The target was the cyclin-dependent kinases regulatory subunit: MSQQIIYSDKYSDDEFEYRHVILPKQLAKKLPARLLTETEWRALGVQQSPGWEHYERHDPEPHILLFRRALDHPYATKPPQKGTVAH

The starting antibody Fv, with heavy (HC) and light (LC) chains each numbered sequentially, was: VH: QVQLQESGAGLVKPSETLSLTCGVAGGSINLKISSWIRQPPGKGLEWIGEILSSVFTTYNPSLKSRVTISVDTSKSQFSLKLSSVTAADTAVYYCARFDPSFRPEGYMQYWGQGTLVTVSS VL: DIQMTQSPSILSASVGDRVTITCRASQSIGSDLAWYQQKPGKAPTLVIYDASRLYSGVPSRFSGTESGTEFTLTISSLQPDDFATYYCQQDYGSVRTFGQGTKLEIK

The predicted pose of the binder on its target:
């Protein structure tokens, strides 16, 4: 049974990329019933590049943090471009 | 080997603020729960409250209006303030650290030796 | 608020005895219960966490069990070092609550 922070793969729509982060349940017990600021979720040991926001709570599973970041953000994962061609 | 040491005044006058500091040696303050527990002489343990990762506080509902717990990461210290004390607040005060991030070998606890604070005129 | 009721308040026993201390929660807390040992003038030390798991360095004569909202600490063969006061503590949700304690005394 893992007590580590688990990071999902990224997934996206037309405007945002998304990921979820799974906290150990013992940490989640101490969290307020609201969205966390960047300072707050970084203090929990969540390590990810700038621009992510905690955008939604899944109340039955408060230990799962739902993140999104606009695709036009400088740190967002972008599709291949500029002469990059899948061979 | 994490070591904890409570410090602060051992005598506090009624209606004043009890203030204690816990120094933390040999361990990181990050990703840890820093907790205060008290025990009146000859009586049981009472959890006062705690702070997770220097950010998220939780307090005993019976004390919440009078208690503040804070962290100074630059000094590796965390503190307790309890306002408007009465004789009922006379107790041995313990600081403690818990590591909620790991199991089974990462489930670690460390306690200070405790310090008696007497509320008396 | 979750209340933790320990029994007995005082338990007298002899070295070699099997002893049992009980703690009852006022509501379901899953397995979020710890047992602490405290000797006079000393800070508490963790014995059992998650209702039944032995903390590092604790002798195997200590065990914990749960049934519904009732939790039991058992010492299978009491040793001189085991005479102390024992507390259960719930850690369900964000608030911690201790039981009132059980003093284990030499008969």
């Amino acid at each position: 049974m893992s007590q580590q922070i688990i990071y999902s793969d990224k997934y996206s729509d037309d405007e945002f990329e998304y990921r979820h982060v799974i906290l150990p349940k013992q940490l989640a017990k101490k969290l307020p019933a609201r969205l966390l600021t960047e300072t707050e979720w970084r203090a929990l040991g969540v390590q990810q590049s700038p621009g992510w926001e905690h955008y939604e709570r899944h109340d039955p599973e408060p230990h799962i943090l739902l993140f999104r970041r606009a695709l036009d953000h400088p740190y967002a994962t972008k599709p291949p471009q500029k002469g990059t061609v899948a061979h | 080997q994490v070591q904890l040491q409570e410090s602060g005044a051992g005598l506090v006058k009624p209606s004043e603020t009890l203030s204690l500091t816990c120094g933390v040696a040999g361990g990181s303050i990050n990703l840890k729960i820093s907790s205060w527990i008290r025990q009146p002489p000859g009586k049981g343990l009472e959890w006062i409250g705690e702070i997770l990762s220097s950010v998220f506080t939780t307090y005993n509902p019976s004390l919440k209006s009078r208690v503040t717990i804070s962290v100074d990461t630059s000094k590796s210290q965390f503190s307790l303030k309890l306002s408007s004390v009465t004789a009922a607040d006379t107790a041995v005060y313990y600081c403690a650290r818990f590591d909620p991030s790991f199991r089974p070998e990462g489930y670690m606890q460390y306690w200070g030796q405790g310090t008696l604070v007497t509320v008396s005129s | 608020d979750i209340q933790m009721t320990q029994s007995p308040s005082i338990l007298s026993a002899s070295v070699g005895d099997r002893v049992t201390i009980t703690c009852r929660a006022s509501q379901s807390i899953g397995s979020d219960l710890a047992w602490y040992q405290q000797k006079p003038g000393k800070a508490p030390t963790l014995v059992i966490y998650d209702a039944s798991r032995l903390y590092s360095g604790v002798p195997s004569r200590f065990s914990g069990t749960e049934s519904g909202t009732e939790f039991t600490l058992t010492i299978s063969s009491l040793q001189p070092d085991d005479f102390a006061t024992y507390y259960c503590q719930q850690d369900y949700g964000s608030v911690r609550t201790f039981g009132q304690g059980t003093k284990l005394e030499i008969k």

Every structure and binding outcome here was predicted by computation rather than measured.

## Step 1: HC Leu31→Met and LC Tyr92→Thr

HC Leu31 rested against target Leu44, while LC Tyr92 only grazed target Lys29. The binder bearing both mutations was predicted to engage the target more tightly than the starting design, and it became the reference, the design to build on and compare against.

HC Met31 reached target Gln4, Ile5, Leu23 and Leu27 as well as Leu44, while LC Thr92 stayed peripheral. Wider hydrophobic coverage may have helped, but neither mutation could be credited alone.

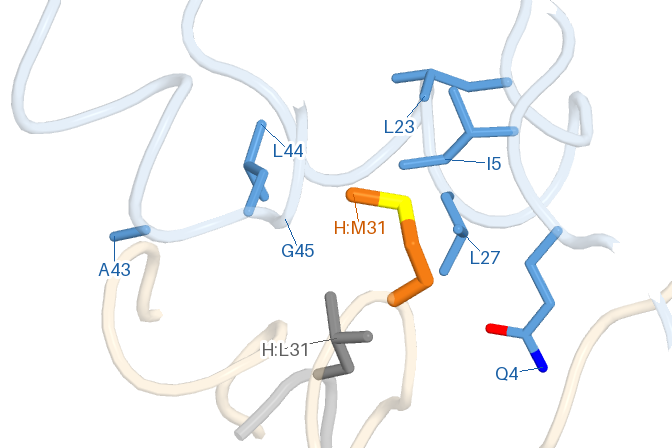
HC Leu31→Met, with the old side chain gray, the new one orange, and target residues including Ile5, Leu27 and Leu44 blue. The close-ups each come from a single predicted structure, whose polar contacts are dashed; the discussion ignores those that don't recur across predictions.

## Step 2: HC Pro100→Trp

HC Pro100, in CDR-H3, lay against target Pro24, Gln26 and Leu27. Set against the reference, the tryptophan variant showed about the same predicted binding and was not kept.

Tryptophan traded target Pro24 for Gln3, while HC Met31 picked up target Pro24 and lost Gln4, Leu23 and Leu44. The larger ring apparently reshuffled the packing without improving it.

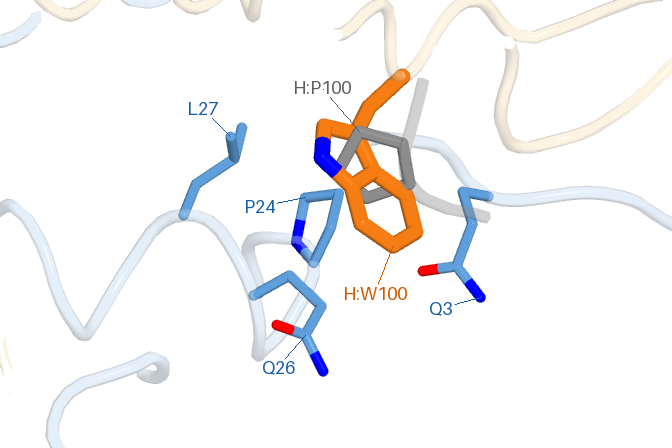
HC Pro100→Trp with target Gln3, Pro24, Gln26 and Leu27.

## Step 3: HC Phe102→Ile and LC Gly93→Thr

HC Phe102 covered target Gln4, Ile6, Ile22, Leu23 and Pro24, and LC Gly93 brushed target Lys29 and Lys30. Introduced together, the mutations impaired predicted binding and were dropped.

HC Ile102 made no lasting contact, HC Asn30 and Met31 lost some packing, and LC Thr93 remained marginal. Isoleucine probably lacked the ring's reach, though the threonine may also have carried a cost.

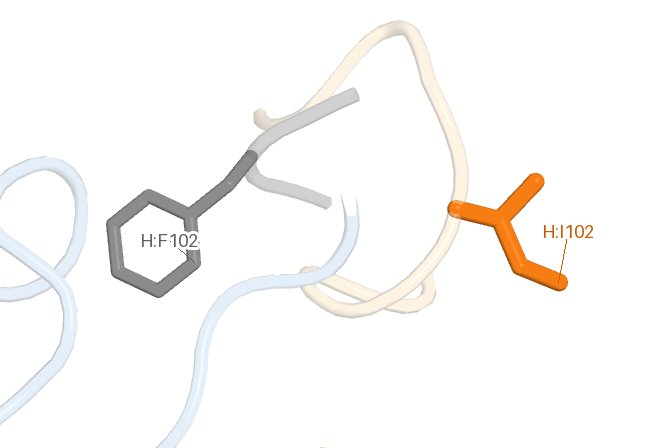
HC Phe102→Ile, with the old binder laid onto the new pose and no target residue near enough to draw.

## Step 4: HC Ile33→Trp and LC Gly93→Gln

HC Ile33, in CDR-H1, touched target Leu27 and Lys30, while LC Gly93 skimmed target Lys29 and Lys30. The pair was computed to be strongly affinity-reducing, so the reference stood.

The variant could not be placed reliably on the target. Tryptophan may have crowded target Lys30, or LC position 93 may have needed glycine's flexibility, which would also fit step 3.

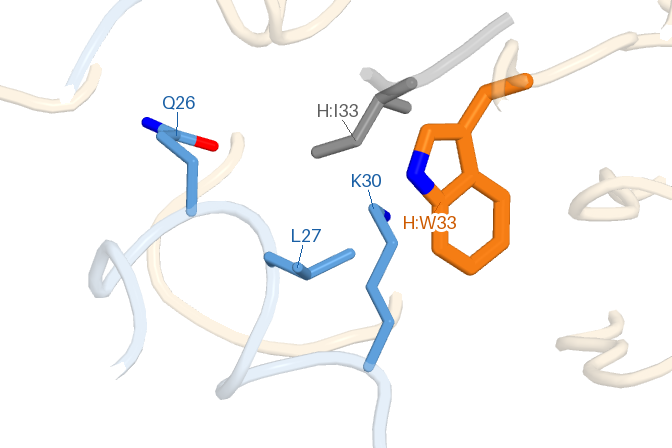
HC Ile33→Trp with target Gln26, Leu27 and Lys30.

## Step 5: LC Asp91→Arg

LC Asp91, in CDR-L3, held target Lys29 through a salt bridge and a backbone hydrogen bond. Arginine was predicted to leave the binder far less able to bind and was discarded.

No dependable bound structure emerged. Reversing the charge beside target Lys29 and Lys30 probably turned attraction into repulsion.

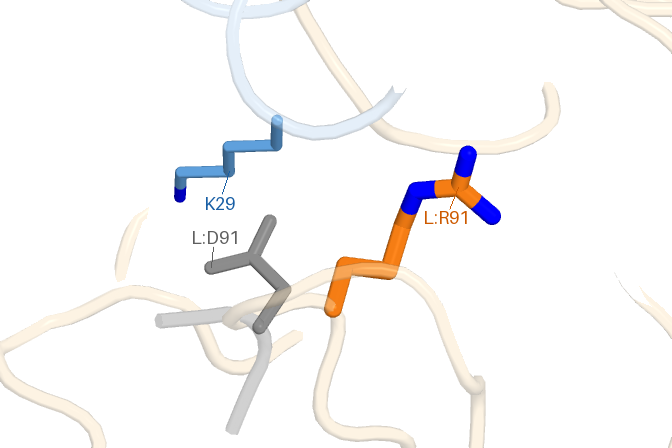
LC Asp91→Arg with target Lys29.

## Step 6: HC Met31→Phe and HC Leu52→Glu

HC Met31 contacted target Gln4, Ile5, Leu23, Leu27 and Leu44, and HC Leu52 met target Leu27, Lys30 and Leu44. Against the reference, the double mutant's modelled binding was much weaker, and it was set aside.

Its position on the target was uncertain. Burying glutamate's charge between leucines would probably be costly, and a rigid phenylalanine might fit poorly, but the two effects could not be separated.

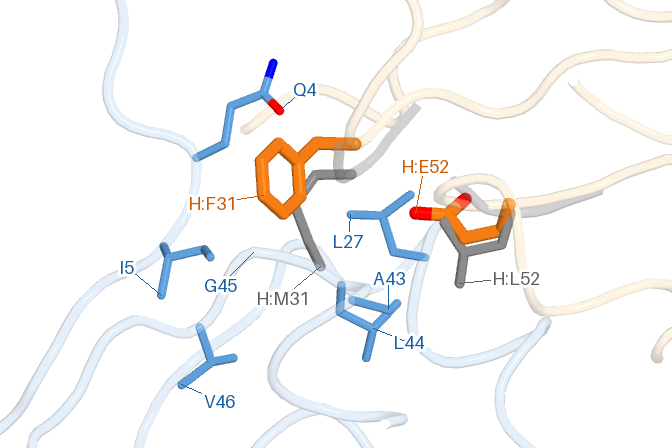
HC Met31→Phe and HC Leu52→Glu laid onto the earlier design's pose, with target residues including Ile5, Leu27 and Leu44.

## Step 7: HC Phe56→Ile

HC Phe56, in CDR-H2, nestled among target Leu31, Pro32, Leu36, Glu40 and Leu44. The binder bearing isoleucine was predicted to engage the target far less tightly than the reference, so phenylalanine stayed.

There were no trustworthy new contacts to read. Isoleucine is also hydrophobic, which suggests that this patch needed the size and flat shape of the ring.

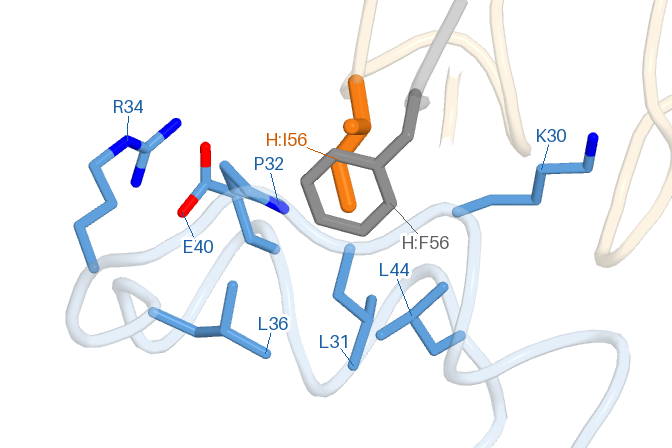
HC Phe56→Ile with target residues including Leu31, Pro32, Leu36 and Leu44.

## Step 8: HC Ile33→His and LC Ser94→Gln

HC Ile33 leaned on target Leu27 and Lys30, and LC Ser94 made a backbone hydrogen bond to that same lysine. Compared with the reference, the variant's predicted binding was greatly inferior, and neither mutation was kept.

The complex could not be modelled with confidence. Together with step 4, this hinted that HC position 33 preferred an aliphatic side chain to a ring, although it was never changed alone.

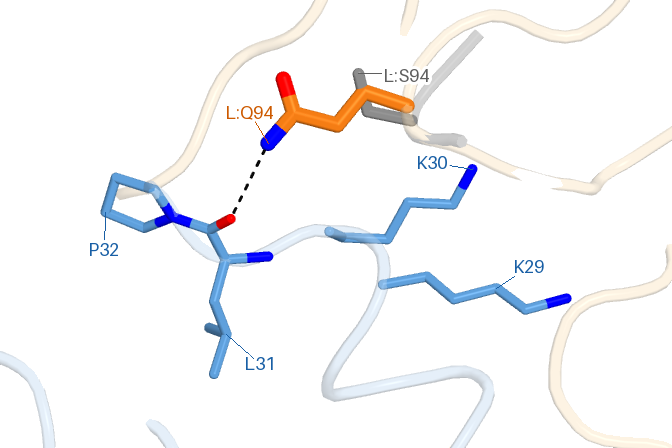
LC Ser94→Gln with target Lys29, Lys30, Leu31 and Pro32.

## Step 9: HC Val55→Asn

HC Val55, in CDR-H2, sat against target Ala43. Introducing asparagine severely impaired predicted binding, and valine was retained.

No clear binding arrangement was found. A polar amide may have been a poor partner for alanine's methyl group, but so modest a contact did not fully explain the size of the loss.

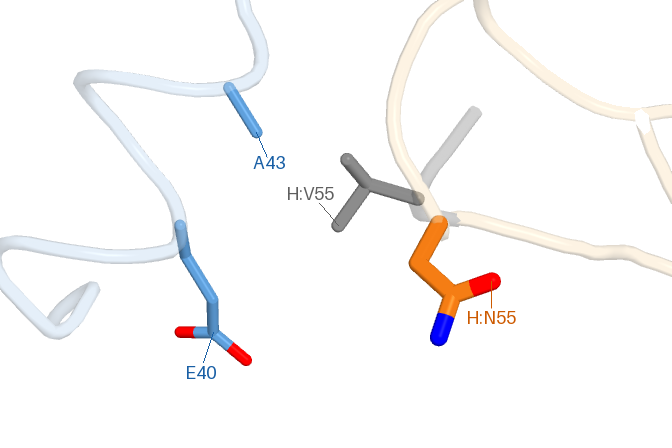
HC Val55→Asn laid onto the earlier design's pose, with target Glu40 and Ala43.

## Step 10: HC Asn30→Ile

HC Asn30, in CDR-H1, rested on target Gly45. The mutation was computed to be affinity-enhancing, and this variant became the reference.

HC Ile30 only brushed target Ala43, Leu44 and Gly45. Next door, HC Met31 gained target Pro24 but lost Gln4 and Leu23, and HC Phe102 also left target Gln4. These contacts did not explain the gain, though a nonpolar, branched residue may have suited the loop's shape or surroundings.

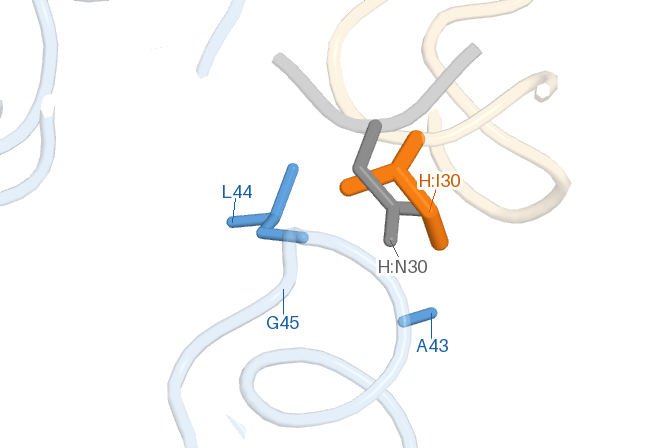
HC Asn30→Ile with target Ala43, Leu44 and Gly45.

## Step 11: HC Ser53→Asp

HC Ser53, in CDR-H2, lightly touched target Ala43 and Leu44. Aspartate was predicted to leave the binder much less able to bind than the new reference and was rejected.

The bound geometry was unresolved. In the starting design, the serine had hydrogen-bonded to the backbone of target Ala43, and a larger, charged group was probably hard to accommodate so near backbone carbonyls and nonpolar side chains.

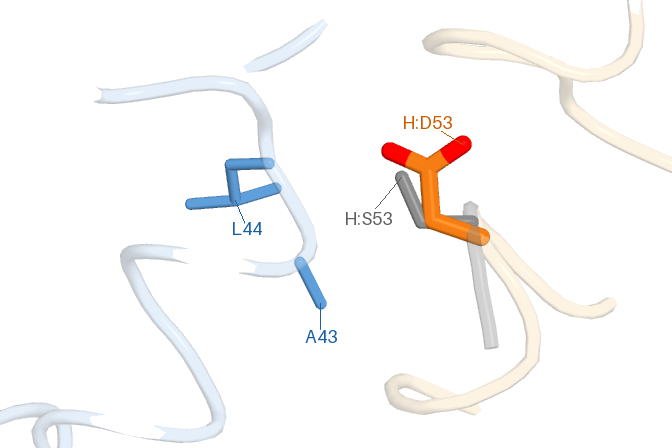
HC Ser53→Asp with target Ala43 and Leu44.

## Step 12: HC Phe56→Tyr

HC Phe56 still occupied the patch formed by target Leu31, Pro32, Leu36, Glu40 and Leu44. With tyrosine, computed binding was far weaker than that of the reference, which stayed unchanged.

This variant had no convincing placement. Tyrosine adds just a hydroxyl, which may have lacked room or a hydrogen-bond partner. Alongside step 7, this pointed to a site selective for both shape and nonpolar character.

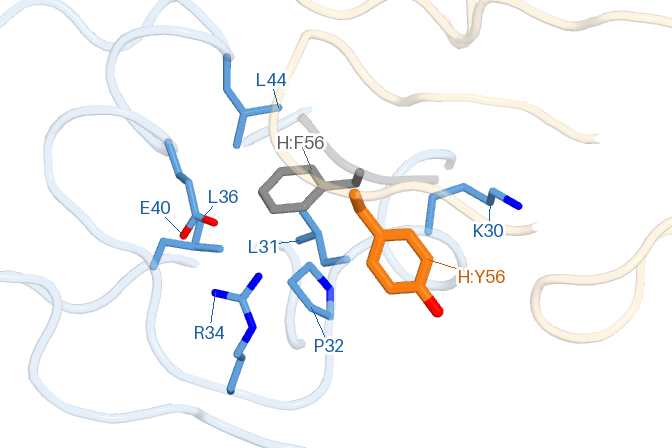
HC Phe56→Tyr with target residues including Leu31, Pro32, Leu36 and Glu40.

## Step 13: HC Glu50→Trp

HC Glu50, in CDR-H2, formed a salt bridge with target Lys30. The binder bearing tryptophan was predicted to hold the target much less tightly and was not carried forward.

HC Trp50 lay against target Lys30 but could not pair with its charge. LC Asp91 switched to that lysine, giving up its bonds to target Lys29, and HC Leu52 lost target Leu44. Replacing the acid with a bulky ring seemed to unsettle both chains' contacts.

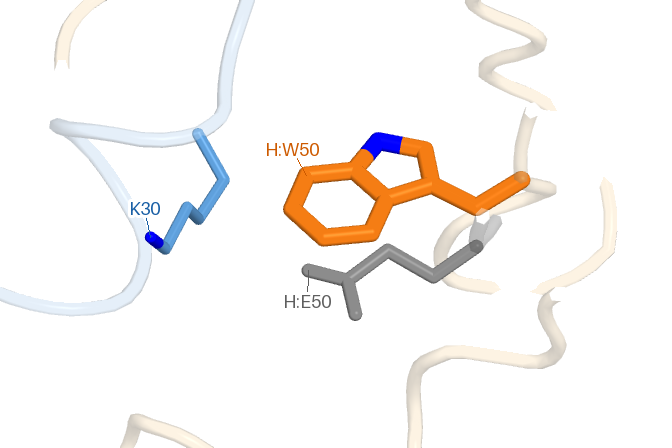
HC Glu50→Trp with target Lys30.

## Step 14: HC Ile30→Met and LC Asp91→Glu

HC Ile30 grazed target Ala43, Leu44 and Gly45, while LC Asp91 had its salt bridge and backbone hydrogen bond to target Lys29. Set against the reference, the variant's modelled binding was far inferior, and it was dropped.

HC Met30 stayed at the fringe, near target Arg42, Ala43 and Gly45, but LC Glu91 had no stable contact. The backbone hydrogen bond to target Lys30 moved from LC Ser94 to LC Gly93. Glutamate may have been too long despite keeping the charge, although methionine could have shared the blame.

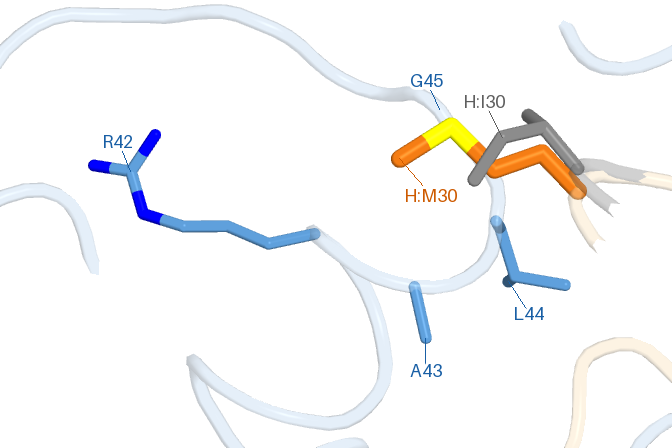
HC Ile30→Met with target Arg42, Ala43, Leu44 and Gly45.

## Step 15: HC Met31→Leu

HC Met31 now touched target Gln3, Ile5, Pro24 and Leu27. Restoring the original leucine greatly improved predicted binding, and the variant became the reference.

HC Leu31 contacted target Gln4, Ile5, Pro24, Leu27 and Leu44, a broader patch than it had reached at the start. HC Gly106 gained a backbone hydrogen bond to target Gln26, and LC Asp91 added a salt bridge to target Lys30, although LC Ser94 lost its bond to that lysine. The less flexible leucine probably seated better in this background, so the gain in step 1 need not have come from methionine.

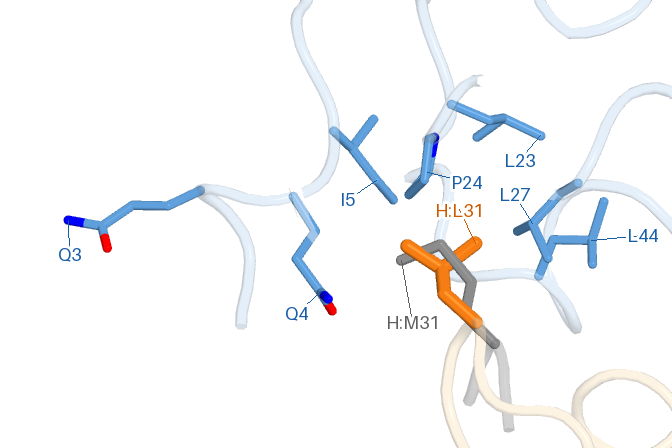
HC Met31→Leu with target residues including Gln4, Ile5, Pro24, Leu27 and Leu44.

## What the predictions favor

The best design came from step 15, with far better predicted binding than the start despite differing only by HC Asn30→Ile and LC Tyr92→Thr: VH: QVQLQESGAGLVKPSETLSLTCGVAGGSIILKISSWIRQPPGKGLEWIGEILSSVFTTYNPSLKSRVTISVDTSKSQFSLKLSSVTAADTAVYYCARFDPSFRPEGYMQYWGQGTLVTVSS VL: DIQMTQSPSILSASVGDRVTITCRASQSIGSDLAWYQQKPGKAPTLVIYDASRLYSGVPSRFSGTESGTEFTLTISSLQPDDFATYYCQQDTGSVRTFGQGTKLEIK

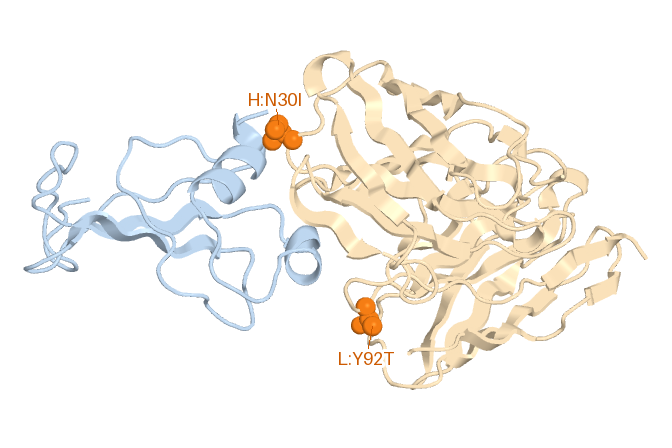
The final complex, with the target pale blue, the binder pale orange, and the side chains changed by HC Asn30→Ile and LC Tyr92→Thr as orange spheres.

The predictions favor nonpolar side chains over the surface around target Leu27 and Leu44, supplied by HC Leu31, Ile33 and Leu52. Beside these, they favor phenylalanine at HC 56, valine at HC 55, a small neutral serine at HC 53, and isoleucine over asparagine at HC 30. In CDR-H3, HC Pro100, Gly106 and Tyr107 meet target Gln26, and extra bulk at HC 100 brought no predicted benefit.

They also favor well-placed acids facing target Lys29 and Lys30, namely HC Glu50, LC Asp32 and LC Asp91. The clearest things to avoid are removing the charge at HC 50, reversing it at LC 91, adding charge or polarity at HC 53 or 55, and even conservative replacement of HC Phe56. Rings at HC 33, an acid at HC 52, a longer acid at LC 91 and loss of the ring at HC 102 also look unfavorable, though each was tried only alongside another mutation.